Student: The target is an SRPBCC domain-containing protein from Betaproteobacteria: MTTAPLIVTRSLVSGAPRAALWSVLTEPRHLRQWMQVVPAFPDERPLQAGSLVEWRDVAGQPYLLGRVTRFEPQHRWVMTLHDRSWPRQPEADEVTYGFALSEMADGVRIDFRLGDLAIDPQGQGWHDSYAHSQELERIARLAQALASGPTAQE

The starting design is a 70-residue minibinder: MSEEEFREEVEEFLEILEEIFEKHPEKRLKYSHHYGMLLYFVKYGDIESYEHLRRSIRRIVEEYREEERR

Predicted structure:
């Protein structure tokens, strides 16, 4: 018996430059400031194709694995997710977490997608929290600050 | 809800989840993402996002308390 999909989609248009948004979306120093749950990063290199991250529990054991399976510099990344608590192996791309940037007349649109979380018996809480999260707003604020801050253009 | 009420409630839930994880280590896999979200919300004062997780947390805690009474 299939259940209803648990997919989050949200968008926000930012006045920040695309390059600043991309830096905020990919660099661990920024990811730690806006992600609702922060994975372990193996180093400080920006996310790239094939990047692996692990979310770890209070005992330090991995419970959720992320793999960047789609990476289009300055445009999009998508990470597939596999939580060890799920009752089965997810199909390829069944559960994704990702962001995309699109040029607009009045800024850059940030698109966020998470799901389908229906595989997770506890997925409703995940879904509801992320559907109302402040992640996009924080991303936009960080990118604006980066573009305006002490690293002013020469 | 007030910022102080929010912090007290979330910190109480974090303590109960930690107790759950110690008594039932297998439940760490089930609820670790929820636990991580609570840490984030209290750290940044994100009451609005917490409101949308709150029911799920209460359900987890109620089920645990019921199990402990049996």

How does it sit?

Tutor: All structures and binding effects here are computed, not measured. The binder's second helix does most of the work: its His33 hydrogen-bonds to target Tyr63 and Tyr130, its Met37 lies against target Val37, Trp126, Ser129 and Tyr130, and its Tyr40 reaches target Trp34 and Arg138. Binder Arg28 pairs with target Asp57, and loop residue Asp46 with target Arg138. The third helix rests near target His132. Each trial mutates the best binder so far, the incumbent.

Student: What does M37P+I47R do?

Tutor: It makes a far poorer predicted binder, with no reliable placement on the target. Proline probably disrupts the second helix as well as removing Met37's packing. Binder Ile47 has no consistent contact to lose.

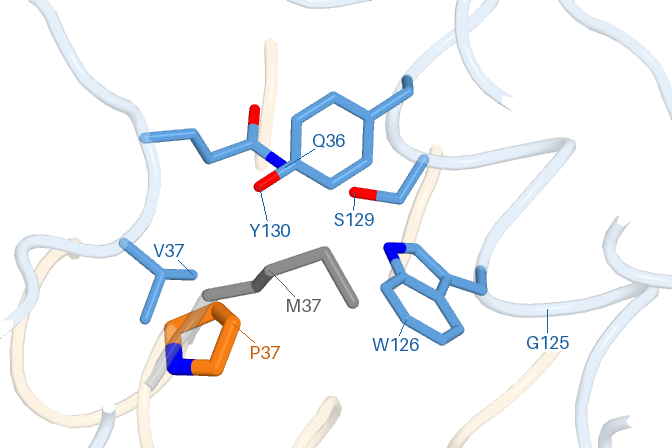
M37P near target Val37, Trp126 and Tyr130, with the old side chain gray, the new one orange and target residues blue. These views use one predicted model apiece and draw its polar contacts as dashes; the text counts only contacts that most of the models share.

Student: And G36N+S56N?

Tutor: The calculation favors this pair, which becomes the incumbent. Binder Gly36 only grazes the target, whereas Asn36 hydrogen-bonds to target Tyr63 and the backbone of target Arg56. Position 56 stays marginal, so the new amide at 36 is the likelier cause. The binder's Arg28 salt bridge is lost along the way.

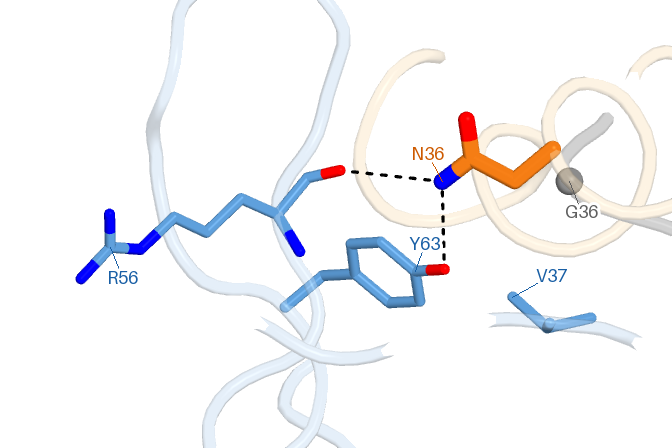
G36N with target Val37, Arg56 and Tyr63.

Student: How does R28N+Y40F+H52S fare?

Tutor: It is computed to be unfavorable. Binder Phe40 still packs but, lacking a hydroxyl, loses Tyr40's hydrogen bonds to target Arg138 and the Gln33 backbone. Binder Ser52 drops the bond to target His132, while Asn28 still touches target Asp57. The missing bonds may explain the decline.

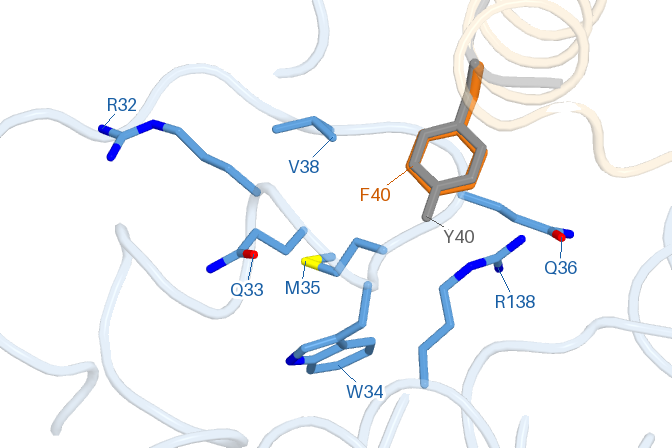
Y40F with target Gln33, Met35, Gln36 and Arg138.

Student: What about R28K+E48Y+H52D?

Tutor: This is a poorer predicted binder. Its Asp52 keeps the bond to target His132 but brings a negative charge near target Asp128, a plausible source of repulsion. Its Lys28 retains contact with target Asp57, and its Tyr48 finds no lasting partner.

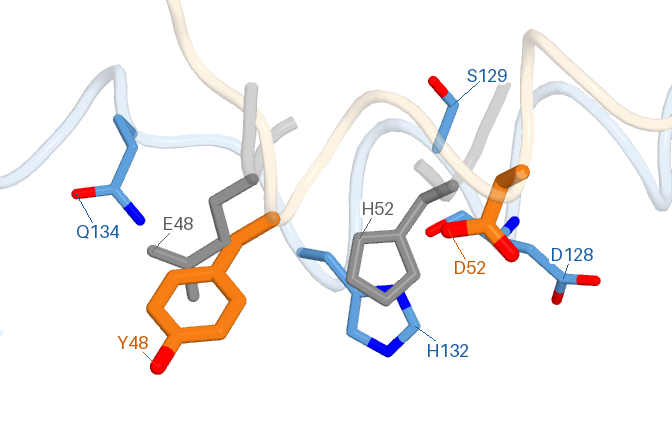
H52D and E48Y with target Asp128, His132 and Gln134.

Student: What comes of H34K+Y40W?

Tutor: The pair is predicted to be very damaging. Binder Lys34 bonds to the backbone of target Gln122 but gives up His34's packing on target Trp126. The bulkier Trp40 shifts toward target Val37 and Val38, losing both of Tyr40's hydrogen bonds. Either loss could matter.

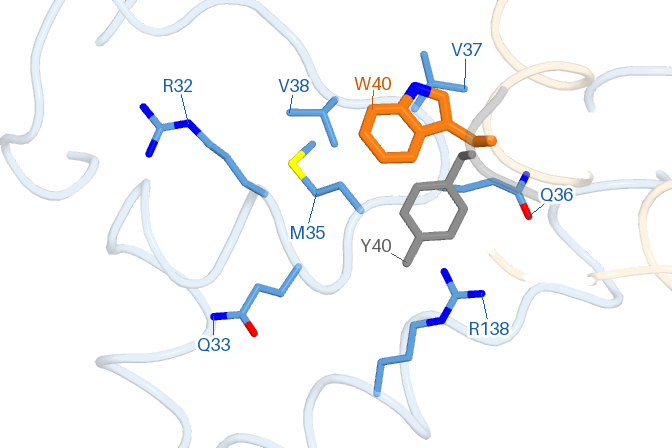
Y40W with target Gln33, Gln36, Val37, Val38 and Arg138.

Student: And H33F+H34V?

Tutor: The calculation strongly disfavors it. Binder Phe33 packs among target Val37, Tyr63, Leu64, Trp126 and Tyr130, but cannot make His33's hydrogen bond to target Tyr63. Binder Val34 likewise loses the bond to target Gln122. This patch seems to need polar partners as well as packing.

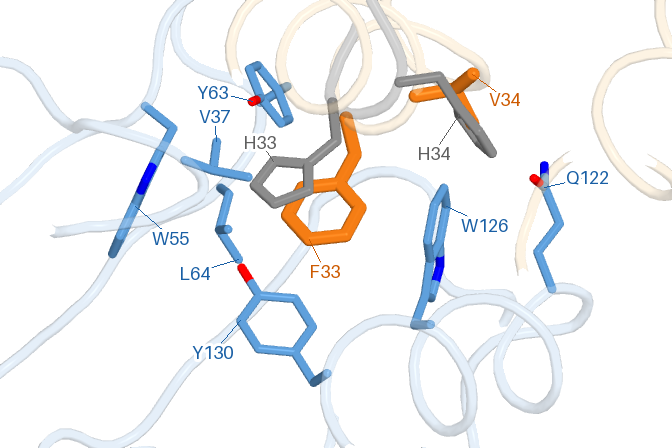
H33F and H34V with target Tyr63, Gln122, Trp126 and Tyr130.

Student: How about Y35F+N36R?

Tutor: It gives a much poorer predicted binder. Its Phe35 rests on target Val58 as the tyrosine does. Its Arg36 keeps the bond to the target's Arg56 backbone but loses the one to target Tyr63. Arginine may be too long to serve both.

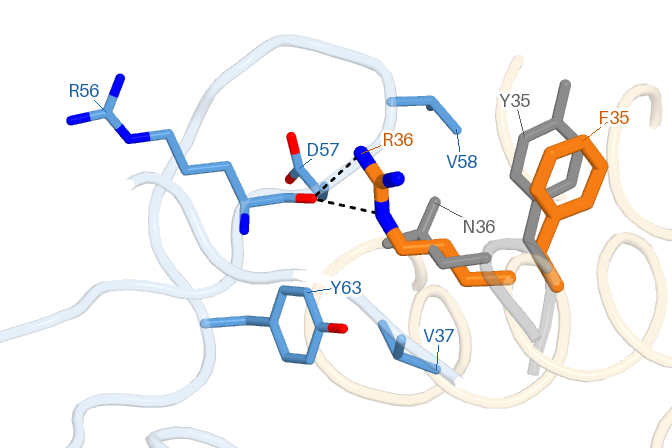
N36R and Y35F with target Arg56, Val58 and Tyr63.

Student: What happens with L29F+Y40D?

Tutor: It is predicted to be harmful. Binder Asp40 forms a salt bridge with target Arg138 but gives up the ring's packing on target Gln33 and Met35. Binder Phe29 loses Leu29's contact with target Tyr63. The new charge pair apparently cannot make up the difference.

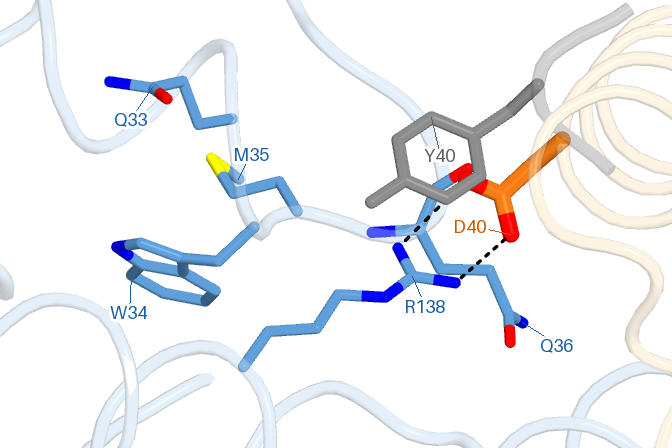
Y40D with target Gln33, Met35, Gln36 and Arg138.

Student: And L29I+H33R+S49A?

Tutor: This set is predicted to be advantageous and joins the incumbent. Binder Arg33 still packs on target Tyr63 and Trp126, and trades His33's hydrogen bond for salt bridges to target Asp83 and Asp120. A long, positive side chain plausibly suits acids lying beyond aromatic rings. Binder Ile29 keeps leucine's contacts, and Ala49 gains a backbone hydrogen bond to target Ser129, so the credit may be shared.

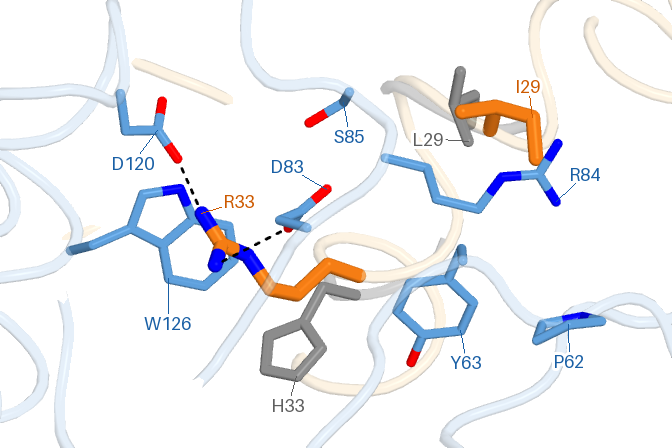
H33R and L29I with target Tyr63, Asp83, Arg84, Asp120 and Trp126.

Student: What does Y44F+L53D do?

Tutor: It is computed to be highly unfavorable. Binder Phe44 stays on target Arg138 but loses Tyr44's bond to the target's Gln33 backbone. Binder Asp53 puts a charge where leucine packs on target Trp126, and hardly makes contact. Both of binder Arg33's salt bridges also vanish, suggesting a wider shift.

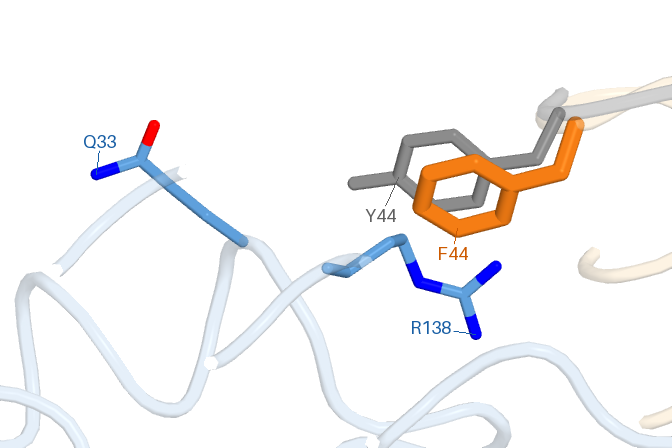
Y44F with target Gln33 and Arg138.

Student: How does H34Y+F41M+D46E turn out?

Tutor: It is a better predicted binder and takes over as incumbent. Its Tyr34 packs on target Trp126 and hydrogen-bonds to it, where His34 bonds to target Gln122. Its Glu46 keeps the salt bridge to target Arg138 and adds bonds to target Ser133 and the Gln134 backbone, probably through its extra reach. Position 41 remains peripheral.

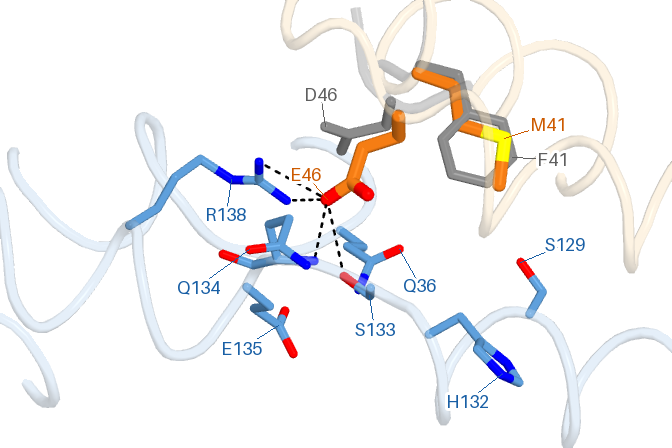
D46E and F41M with target Ser129, Ser133, Gln134 and Arg138.

Student: And R33L+E48S?

Tutor: These are predicted to be very harmful. Binder Leu33 preserves the packing on target Tyr63 and Trp126 but cannot pair with the aspartates, suggesting that the charge matters. Binder Ser48 largely loses Glu48's contact with target His132, and binder Tyr34 comes off target Trp126.

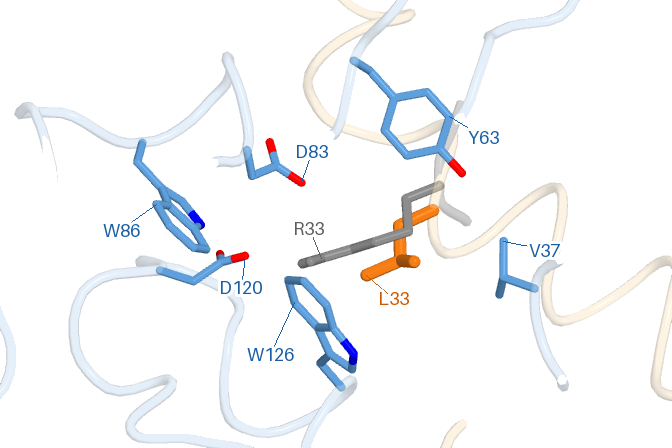
R33L with target Tyr63, Asp83, Asp120 and Trp126.

Student: What about I29V+R33T+E48K?

Tutor: The calculation heavily disfavors them. Binder Thr33 hydrogen-bonds to target Asp83, seemingly a poor substitute for arginine's salt bridges. Both it and the smaller Val29 lose touch with target Tyr63. Binder Lys48 still lies against target His132.

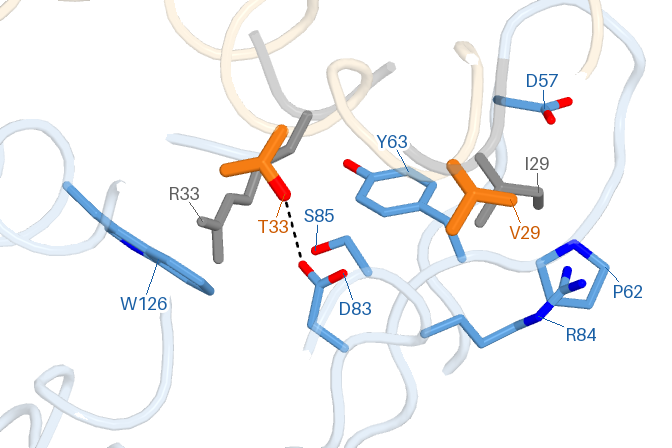
R33T and I29V with target Tyr63, Asp83, Arg84 and Trp126.

Student: How does K30M+Y34Q+M37E do?

Tutor: The result is a far poorer predicted binder. Its Glu37 hydrogen-bonds to target Gln36 and Ser129 but abandons Met37's packing on target Trp126 and Tyr130. Its Gln34 also leaves target Trp126, while position 30 stays at the margin. Uncovering those rings is the likely cost.

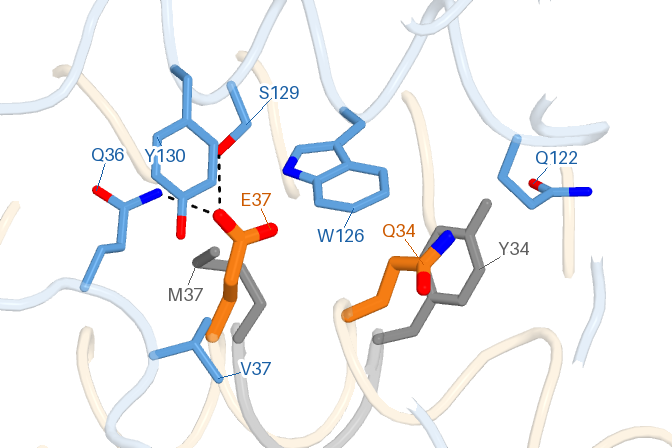
M37E and Y34Q with target Gln36, Trp126, Ser129 and Tyr130.

Student: And E46L+A49G?

Tutor: This is predicted to be severely damaging, and the binder has no dependable placement. Leucine cannot reproduce Glu46's polar links to target Ser133, Gln134 and Arg138. Glycine removes the methyl group near target Ser129 and may loosen the third helix.

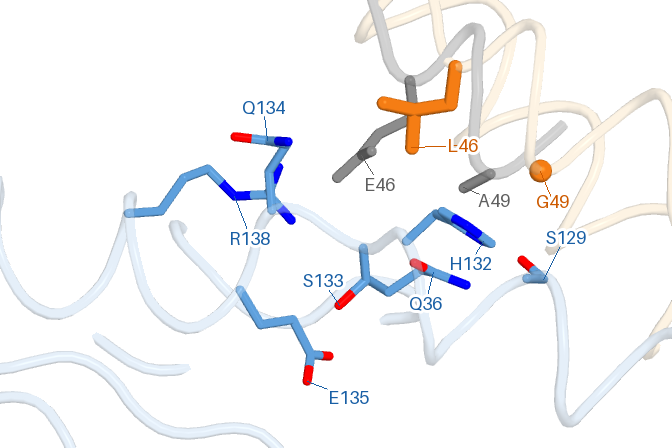
E46L and A49G with target Ser129, Ser133, Gln134 and Arg138.

Student: What comes of M37I+E48D+Y50R?

Tutor: It is computed to be strongly unfavorable, again without a trustworthy complex. Branched isoleucine may fit badly where flexible Met37 meets target Trp126 and Tyr130. The mutations also shorten binder Glu48, beside target His132, and replace the peripheral Tyr50, so the cause is uncertain.

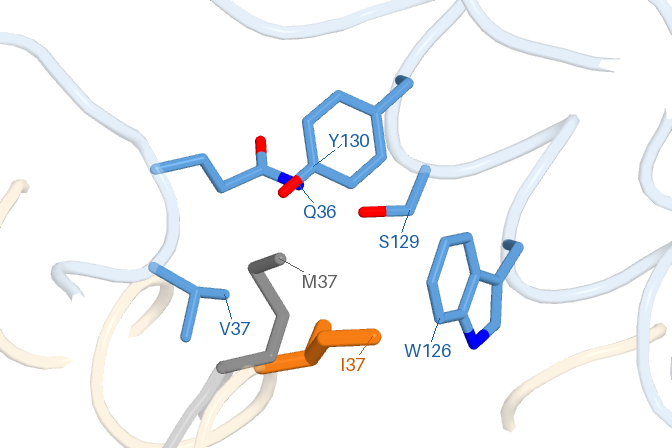
M37I with target Val37, Trp126 and Tyr130.

Student: What about R33G+Y50T?

Tutor: It is a much poorer predicted binder. Its Gly33 loses the salt bridges and nearly all packing on target Tyr63 and Trp126. Its Tyr50 only brushes target Ser129 and Thr50 has no regular contact, so losing arginine probably matters more.

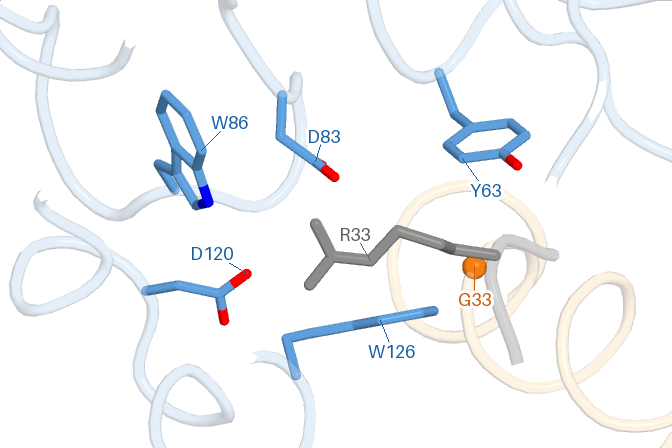
R33G with target Tyr63, Asp83, Asp120 and Trp126.

Student: And N36G+A49S?

Tutor: The calculation sharply disfavors this pair and finds no convincing placement. Glycine removes binder Asn36's bonds to target Arg56 and Tyr63, and serine replaces the alanine against target Ser129. Yet the starting design docks with both Gly36 and Ser49, so these contacts alone don't explain so large a fall.

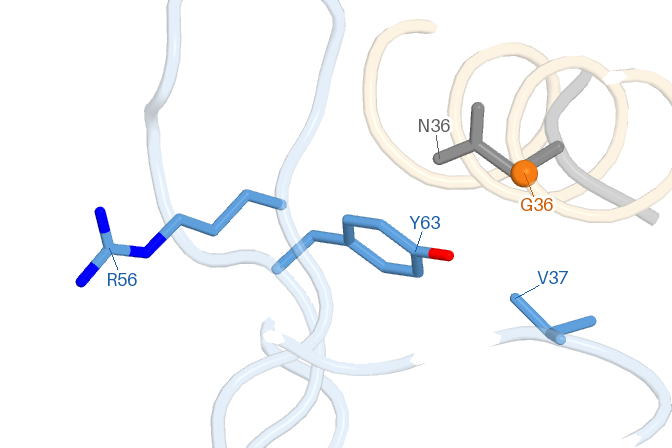
N36G with target Val37, Arg56 and Tyr63.

Student: Which design is best overall?

Tutor: The one carrying G36N+S56N, L29I+H33R+S49A and H34Y+F41M+D46E. It is a far better predicted binder than the start, with a confidently modelled interface in which its Asn56 also bonds to the target's Gln122 backbone. Its sequence is: MSEEEFREEVEEFLEILEEIFEKHPEKRIKYSRYYNMLLYMVKYGEIEAYEHLRRNIRRIVEEYREEERR

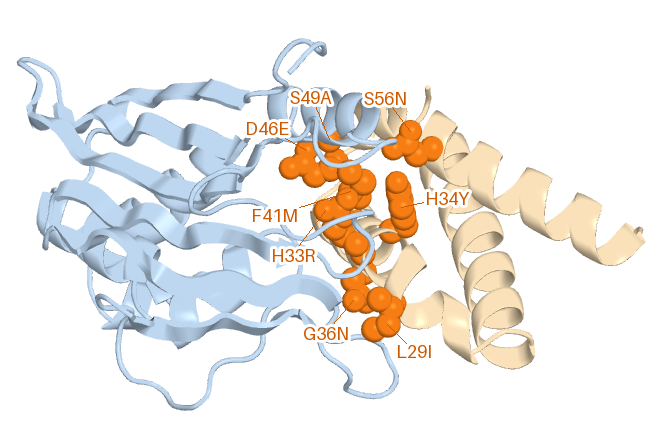
The final complex, with the target pale blue, the binder pale orange and side chains that differ from the start as orange spheres.

Student: What does this target want from a binder?

Tutor: Every trial combines mutations, so single preferences are inferences. On the binder's second helix, the predictions favor arginine at 33 to reach target Asp83 and Asp120, tyrosine at 34 against target Trp126, and asparagine at 36 to bridge target Arg56 and Tyr63. They favor methionine at 37 against the target's aromatic rings, and tyrosines at 40 and 44, which offer both packing and hydrogen bonds near target Arg138.

In support, they favor glutamate at binder position 46 for that same arginine, isoleucine or leucine at 29, alanine at 49, histidine at 52 and leucine at 53. They argue against proline or glycine in the contact helices, a purely nonpolar side chain at 33 or 46, removing the tyrosine hydroxyls, and placing acids beside target Trp126 or Asp128.